The target is acyl carrier protein from Thiohalocapsa.

Target sequence: MDQEVCVLDSERVRDEVVAALRAVAPEVDVDALDPEVNFRDQLELDSVDYLNFVLGVERAFGVQVPALDFPRLSCLRGCLEYLGGS

Starting binder sequence: SPSEEDLKGLQEILEAMDEIFNDAEFLYEFSEIFGPSEEEFKRGLYLLIWYMFKQKPIESEELYQIALDRLDENFDEVYEILQKELAEKAAAQ

Here is the predicted structure of the unmutated complex.
């Protein structure tokens, strides 16, 4: 992966993940969000909300997330690491 | 009647389900997202199966029902694995 692309993807990755999260949790205060705590522990998300979040991430990044990787998208840091390649 | 490609897709889904059903760390992490109660966890696994089928071009309702039946047949055992892992994680505090 090109280093220039990785840097741009990191900033875009965060913006797109936050956008997908706000689509299911419009009242989220991203600055108060602990990036290492599961979304469910910090937000009022039910199971369908979380699934819609993952679908939104897939749409934004043009990817399919394998079922075994689902838990990697459980918190903000996990999403950034999974989608950003590190 | 299902095509050969649909049957291959189903087999891949069933294999992923078997791997998931026996992965205590996955089940624990999954329950933190979808909820650890019996109803929440089972609903989460139904949603995950739906998600796996969405990723494949399988059009047969019969094949989808096979995967749902596999979950139903195994759920009590899967939930026992989760309960054991929850207890082990709590004891490790």
């Amino acid at each position: 992966m090109d280093q220039e692309v990785c840097v741009l993807d990191s900033e875009r990755v965060r913006d797109e993940v936050v956008a997908a999260l706000r689509a299911v949790a419009p009242e989220v205060d991203v600055d108060a969000l602990d990036p290492e705590v599961n979304f469910r522990d910090q937000l009022e998300l039910d199971s369908v909300d979380y699934l819609n979040f993952v679908l939104g991430v897939e749409r934004a990044f043009g990817v399919q997330v394998p079922a075994l990787d689902f838990p990697r998208l459980s918190c903000l840091r996990g999403c950034l690491e999974y989608l950003g390649g590190s | 009647s299902p095509s050969e490609e649909d049957l291959k897709g189903l087999q891949e889904i069933l294999e992923a389900m078997d791997e998931i059903f026996n992965d205590a760390e996955f089940l624990y992490e999954f329950s933190e997202i979808f909820g650890p109660s019996e109803e929440e966890f089972k609903r989460g696994l139904y949603l995950l199966i739906w998600y796996m089928f969405k990723q494949k071009p399988i059009e047969s309702e019969e094949l989808y029902q096979i995967a749902l039946d596999r979950l139903d047949e195994n759920f009590d055992e899967v939930y026992e694995i989760l309960q054991k892992e929850l207890a082990e994680k709590a004891a490790a505090q």

All structures and binding outcomes below were computed, and none was measured in an experiment.

## Step 1: A16T

The starting design served as the first template. Its A16, in helix 1, had no steady contact with the target. With A16T the modelled interaction got stronger, and this variant became the template. The threonine grazed target A67 and L68, so a slightly larger side chain probably helped fill the edge of the interface.

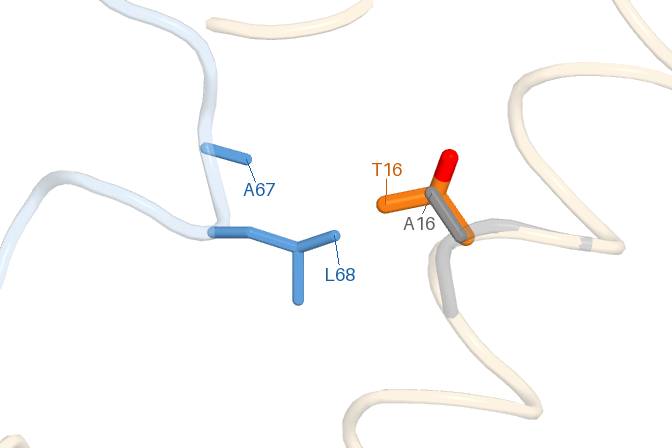
Binder mutation A16T beside target A67 and L68, with the old side chain gray, the new one orange and target residues blue. Only one of the repeated predictions is pictured each time, with dashes for its possible hydrogen bonds; the text goes by what most predictions agree on, which may be fewer bonds.

## Step 2: E19G/F34H/L48G

Binder E19 (helix 1) had rested on target L68, and L48 (helix 3) on target A67 and F70. Binder F34 (helix 2) had lain against target S47, Y50 and F70, with a backbone hydrogen bond to R40. The combination was computed to be highly unfavorable. No reliable bound structure emerged. Losing two large nonpolar side chains is a plausible cause, and the glycines may also have loosened their helices.

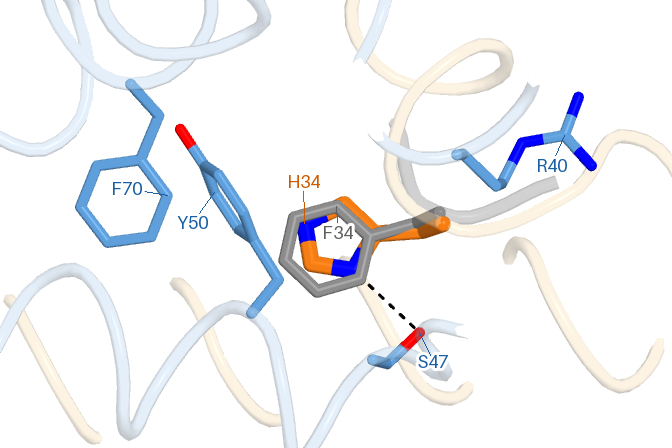
F34H with target R40, S47, Y50 and F70.

## Step 3: I33Q/E40Y/Q55T

Binder I33 had touched target Y50, P71 and S74, and E40 had formed a salt bridge with target R40. Binder Q55 had met target Q64 and hydrogen-bonded to the V65 backbone. The modelled interaction became much weaker, and the binder could not be placed with confidence. Nonpolar packing, a charge pair and a hydrogen bond had all been put at risk together, so their shares could not be separated.

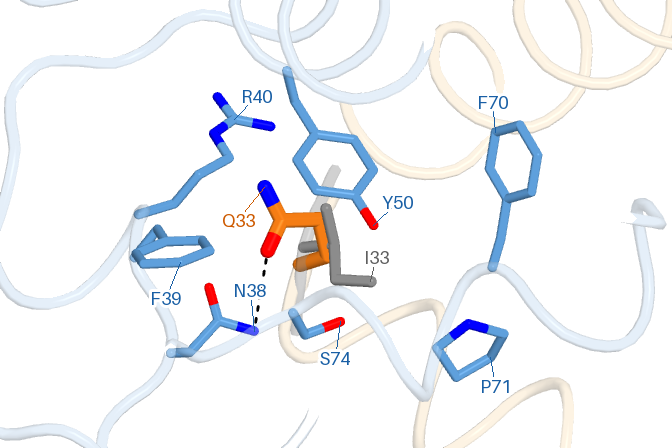
I33Q among target N38, F39, R40, Y50, F70, P71 and S74.

## Step 4: E19K/K54R

In the template, binder E19 lay against target L68, and binder K54, in helix 3, against target L55. The pair was computed to be favorable and was carried forward. K19 only brushed L68, while R54 kept the L55 contact and added a salt bridge to target E58. Arginine's longer reach may explain the gain, though both the bridge and the charge reversal at 19 could have suited this acidic target.

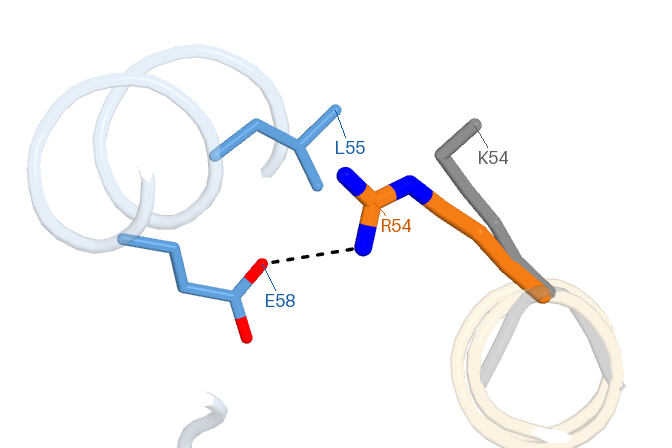
K54R with target L55 and E58.

## Step 5: E29K/I33T/E40I

Binder E29, in helix 2, had leaned on target P71. Binder I33 had covered target Y50, P71 and S74, and E40 had paired with target R40. Predicted binding weakened sharply. K29 still touched P71. T33 kept Y50, lay against R40 and hydrogen-bonded to target N38, but lost P71 and S74, while I40 only skimmed target R40 and S47. The new polar contact apparently could not make up for the lost packing and salt bridge.

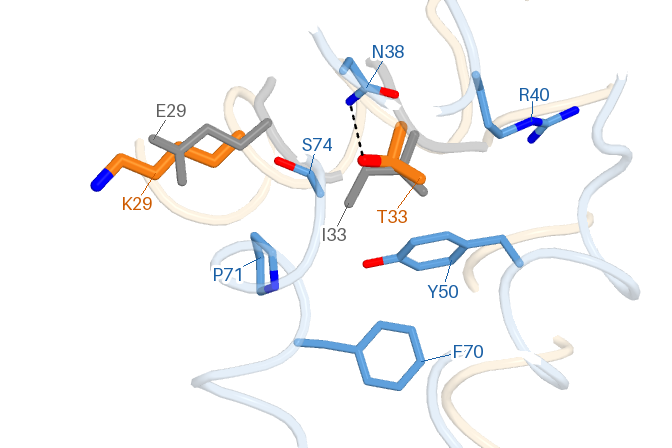
I33T and E29K with target N38, R40, Y50, F70, P71 and S74.

## Step 6: E40D

This mutation shortened binder E40, the helix 3 partner of target R40, while keeping its charge. The modelled interaction got weaker. D40 made no steady contact, which suggests that aspartate, one carbon shorter, could not comfortably reach the arginine.

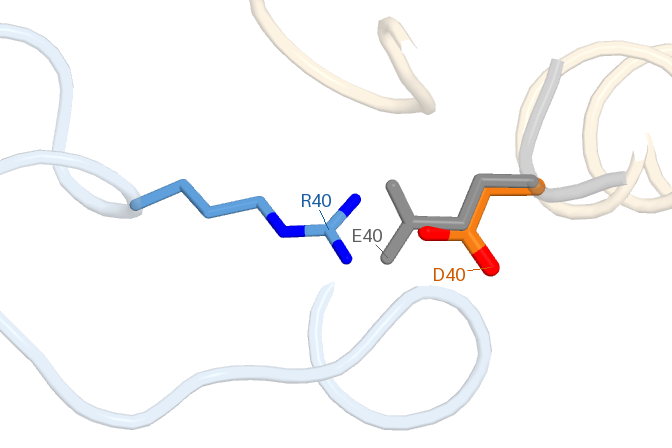
E40D and target R40.

## Step 7: Q11R/E38R/Y51H

Binder Q11 and E38 had made no steady contacts. Binder Y51, in helix 3, had nestled among target L51, V54, L55, E58, V65 and F70, hydrogen-bonding to E58 and the V65 backbone. The set was computed to be favorable and became the template.

H51 retained only L51, F70 and the V65 hydrogen bond, and neither arginine settled on the target, so the contacts did not explain the gain. Added positive charge may have helped at a distance, but no mutation was tested alone.

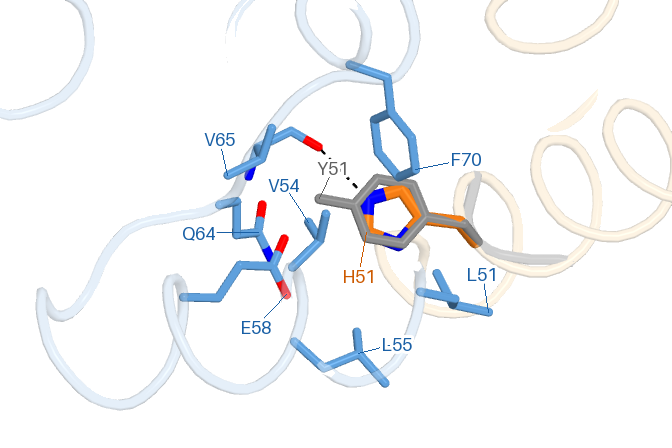
Y51H with target L51, V54, L55, E58, Q64, V65 and F70.

## Step 8: E29R/R70K

Binder E29 had touched target P71, whereas binder R70, in helix 4, had no steady partner. The modelled interaction was essentially unchanged, and the template stayed. R29 still met P71, and K70 made no lasting contact. Either long side chain at 29 could presumably lay its carbons against the proline ring.

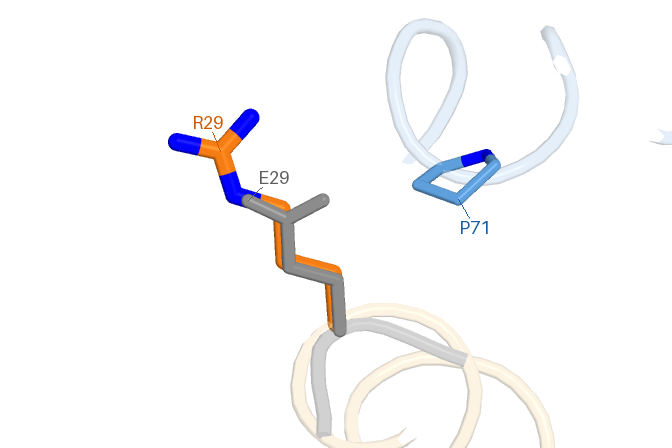
E29R beside target P71.

## Step 9: E32Q/E40D/L47G

In this template, binder E32 only grazed target N38, and E40 no longer held a steady contact. Binder L47, in helix 3, sat against target S47 and L51. The trio was computed to be very unfavorable.

Q32 brushed target N38 and R40, and D40 hydrogen-bonded to target S47, but G47 hardly reached L51. Elsewhere, binder R43 met S47 and H51 bonded to target E58, while T16 left target L68. Removing the leucine probably left a gap that these adjustments could not fill.

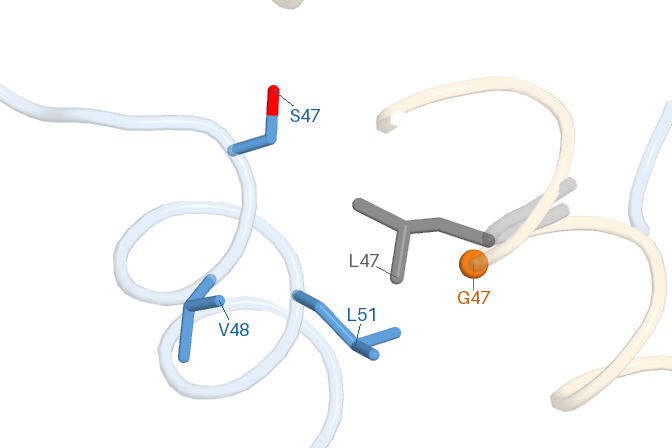
L47G with target S47, V48 and L51.

## Step 10: I20V/E29I/I33L

Binder I20 had rested on target L68, E29 on P71, and I33 on Y50, P71 and S74. Predicted binding held about level, so the template was retained. V20 made only light contact with L68, and I29 kept P71. L33 lost P71 but preserved Y50, S74 and the backbone hydrogen bond to target R40. These patches seemed to tolerate modest reshaping as long as their cover remained nonpolar.

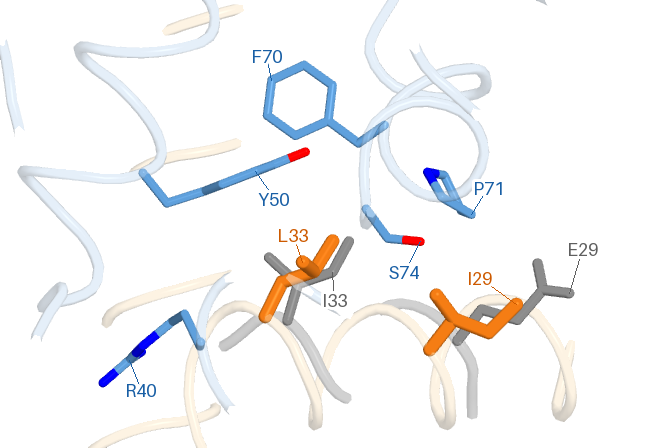
I33L and E29I with target R40, Y50, F70, P71 and S74.

## Step 11: E32K/I33L/R54I

Binder E32 had skimmed target N38, and I33 had covered target Y50, P71 and S74. Binder R54 had lain along target L55 and paired with E58. A much weaker modelled interaction resulted.

L33 behaved as in step 10, K32 grazed target N38 and R40, and I54 lost the salt bridge and most of its L55 contact. Binder H51 traded the target's V65 backbone for E58, and T16 left L68, although binder E40 regained target R40. Since I33L had been tolerated in other company, the likelier causes were losing R54 or placing a lysine near R40.

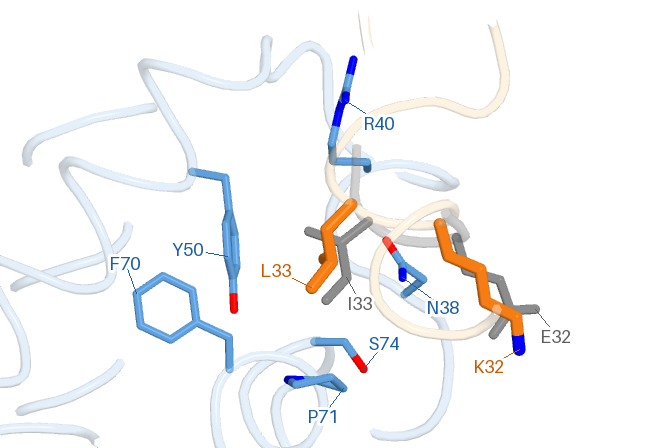
I33L and E32K with target N38, R40, Y50, F70, P71 and S74.

## Step 12: L47G/W50P/K56A

Binder L47 had contacted target S47 and L51, and binder W50 target L51 and L55. K56, in a binder loop, had no steady contact. These mutations were computed to be strongly unfavorable.

G47 scarcely touched L51, and neither P50 nor A56 engaged the target. Binder H51 also lost L51, though F34 picked it up and E40 paired with target R40. The variant probably left target L51 poorly covered, and proline may have distorted helix 3.

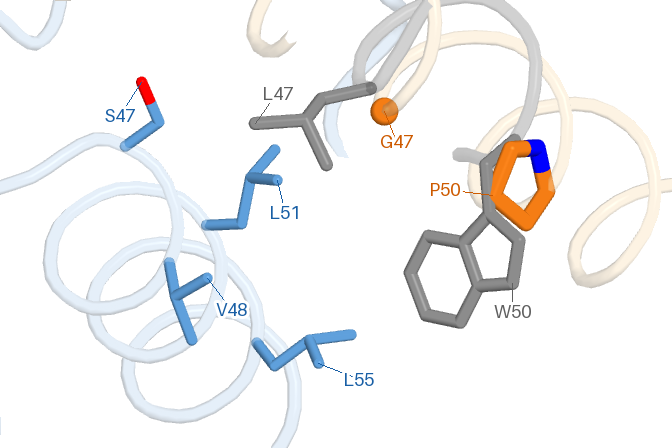
L47G and W50P with target S47, V48, L51 and L55.

## Step 13: I33H/L47M/Q55M

Binder I33 had lain on target Y50, P71 and S74, and L47 on target S47 and L51. Binder Q55 had touched target Q64 and hydrogen-bonded to E58 and the V65 backbone. The modelled interaction got far weaker, leaving no trustworthy complex to inspect. Methionine cannot donate glutamine's side-chain hydrogen bonds, and histidine made position 33 more polar; either could have contributed.

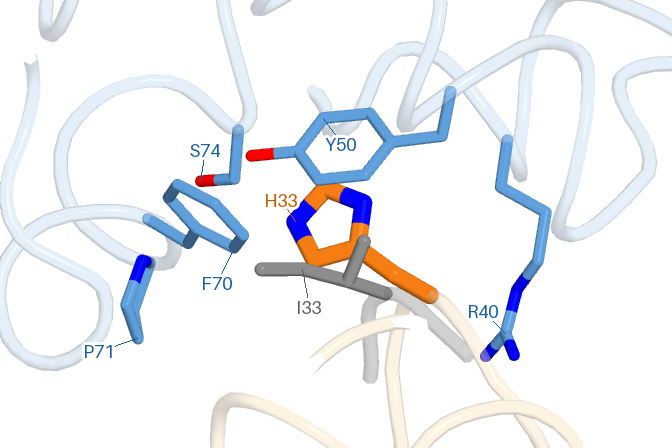
I33H with target R40, Y50, F70, P71 and S74.

## Step 14: E29R

Binder E29, which rested on target P71, was now mutated alone. The change was computed to be about neutral and was not kept. R29 preserved the proline contact, and the salt bridge between binder E40 and target R40 reappeared. As in step 8, this template seemed indifferent to the charge at 29.

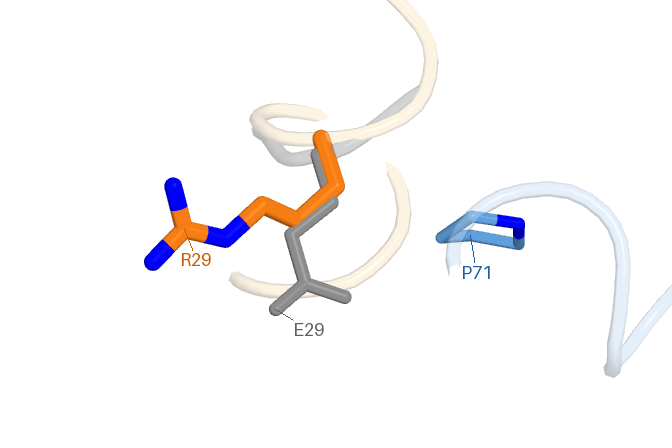
E29R with target P71.

## Step 15: E29Y/L47V/L48R

Binder E29 had met target P71, L47 target S47 and L51, and L48 target A67 and F70. Predicted binding was far weaker, and the binder's placement was uncertain. Putting a charged arginine against the nonpolar A67 and F70 was a likely cost, though the shorter V47 and bulkier Y29 could not be ruled out.

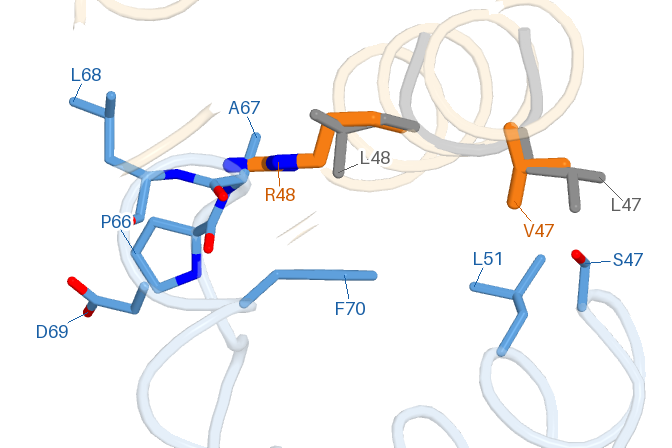
L47V and L48R, laid onto the template's pose, with target S47, L51, P66, A67, L68, D69 and F70.

## Step 16: E15A/S37E/H51Y

Binder E15 (helix 1) and S37 (a loop) had no steady contacts. Binder H51 had touched target L51 and F70 and hydrogen-bonded to the V65 backbone. The modelled interaction got stronger, making this the new template.

Y51 kept those contacts and recovered target V54, L55 and E58, including the hydrogen bond to E58. Helix 2 also repacked: binder F30 met target F70 and P71, and I33 met F70, while F26 left P71, I33 left S74 and F34 left Y50. Tyrosine's fuller fit plausibly helped, but A15 and E37, though without steady contacts, may have contributed.

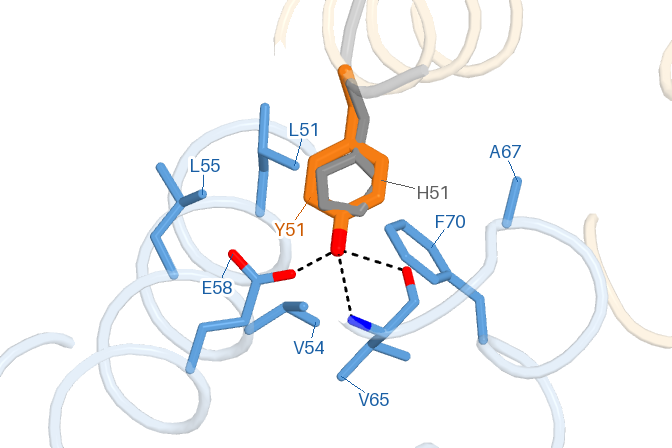
H51Y with target L51, V54, L55, E58, V65, A67 and F70.

## Step 17: E29R

Binder E29 still lay against target P71 in the new template, where E29R was tried again. This time it was computed to be highly unfavorable. R29 kept P71, but helix 2 reverted to its earlier contacts: binder F30 lost target F70 and P71, and I33 lost F70. The arginine may have disturbed a packing arrangement that the previous template lacked, which would explain why it had been harmless there.

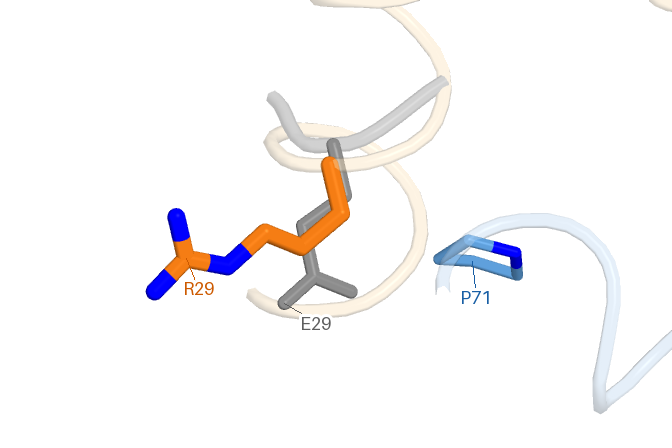
E29R next to target P71.

## Step 18: E4P/E29R/E40D

Binder E4, early in helix 1, had no steady contact, while E29 touched target P71 and E40 paired with target R40. The modelled interaction again weakened greatly. P4 made no lasting contact, D40 lost the salt bridge, and R29 stayed on P71 while helix 2 reverted as in step 17. E29R and E40D had each been unfavorable alone, so the proline was not needed to explain the result.

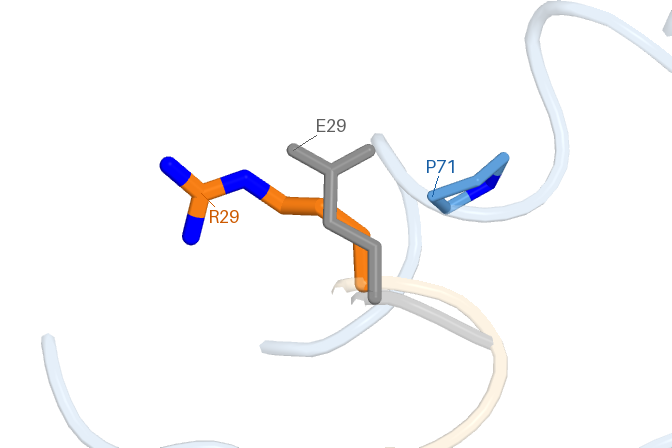
E29R alongside target P71.

## Final design

The step 16 template was the best overall, with a confidently modelled interface and much stronger predicted binding than the start. It carried Q11R/E15A/A16T/E19K/S37E/E38R/K54R, with position 51 back at tyrosine.

Final binder sequence: SPSEEDLKGLREILATMDKIFNDAEFLYEFSEIFGPEREEFKRGLYLLIWYMFRQKPIESEELYQIALDRLDENFDEVYEILQKELAEKAAAQ

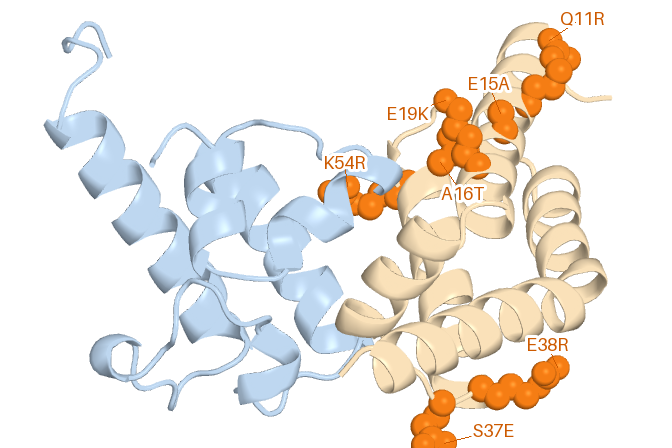
The final complex, with the target pale blue, the binder pale orange and side chains that differ from the start as orange spheres.

## What the target wants

The predictions favor a nonpolar core built largely on binder helix 3. Leucine at 47 and tryptophan at 50 cover target L51, and leucine at 48 and methionine at 52 meet A67. Tyrosine at 51 spans target L51, V54, L55 and F70 while hydrogen-bonding to E58 and the V65 backbone, although histidine was also workable.

On helix 2, they favor phenylalanine at 30 and 34 and an aliphatic residue at 33, together facing target S47, Y50, F70 and P71. Binder T16, I20 and F26 surround target L68. The preferred polar partners are long ones: binder E40 for target R40, R54 for E58, and Q55 for the V65 backbone.

The predictions argue against aspartate at 40, and against arginine at 29 once F30 is engaged. Polar residues at 33 or 34, glycine at 47 or 48, arginine at 48 and proline at 50 also look best avoided, though these were seen only in combinations. A mutation tolerated in one template needs checking again when nearby packing changes.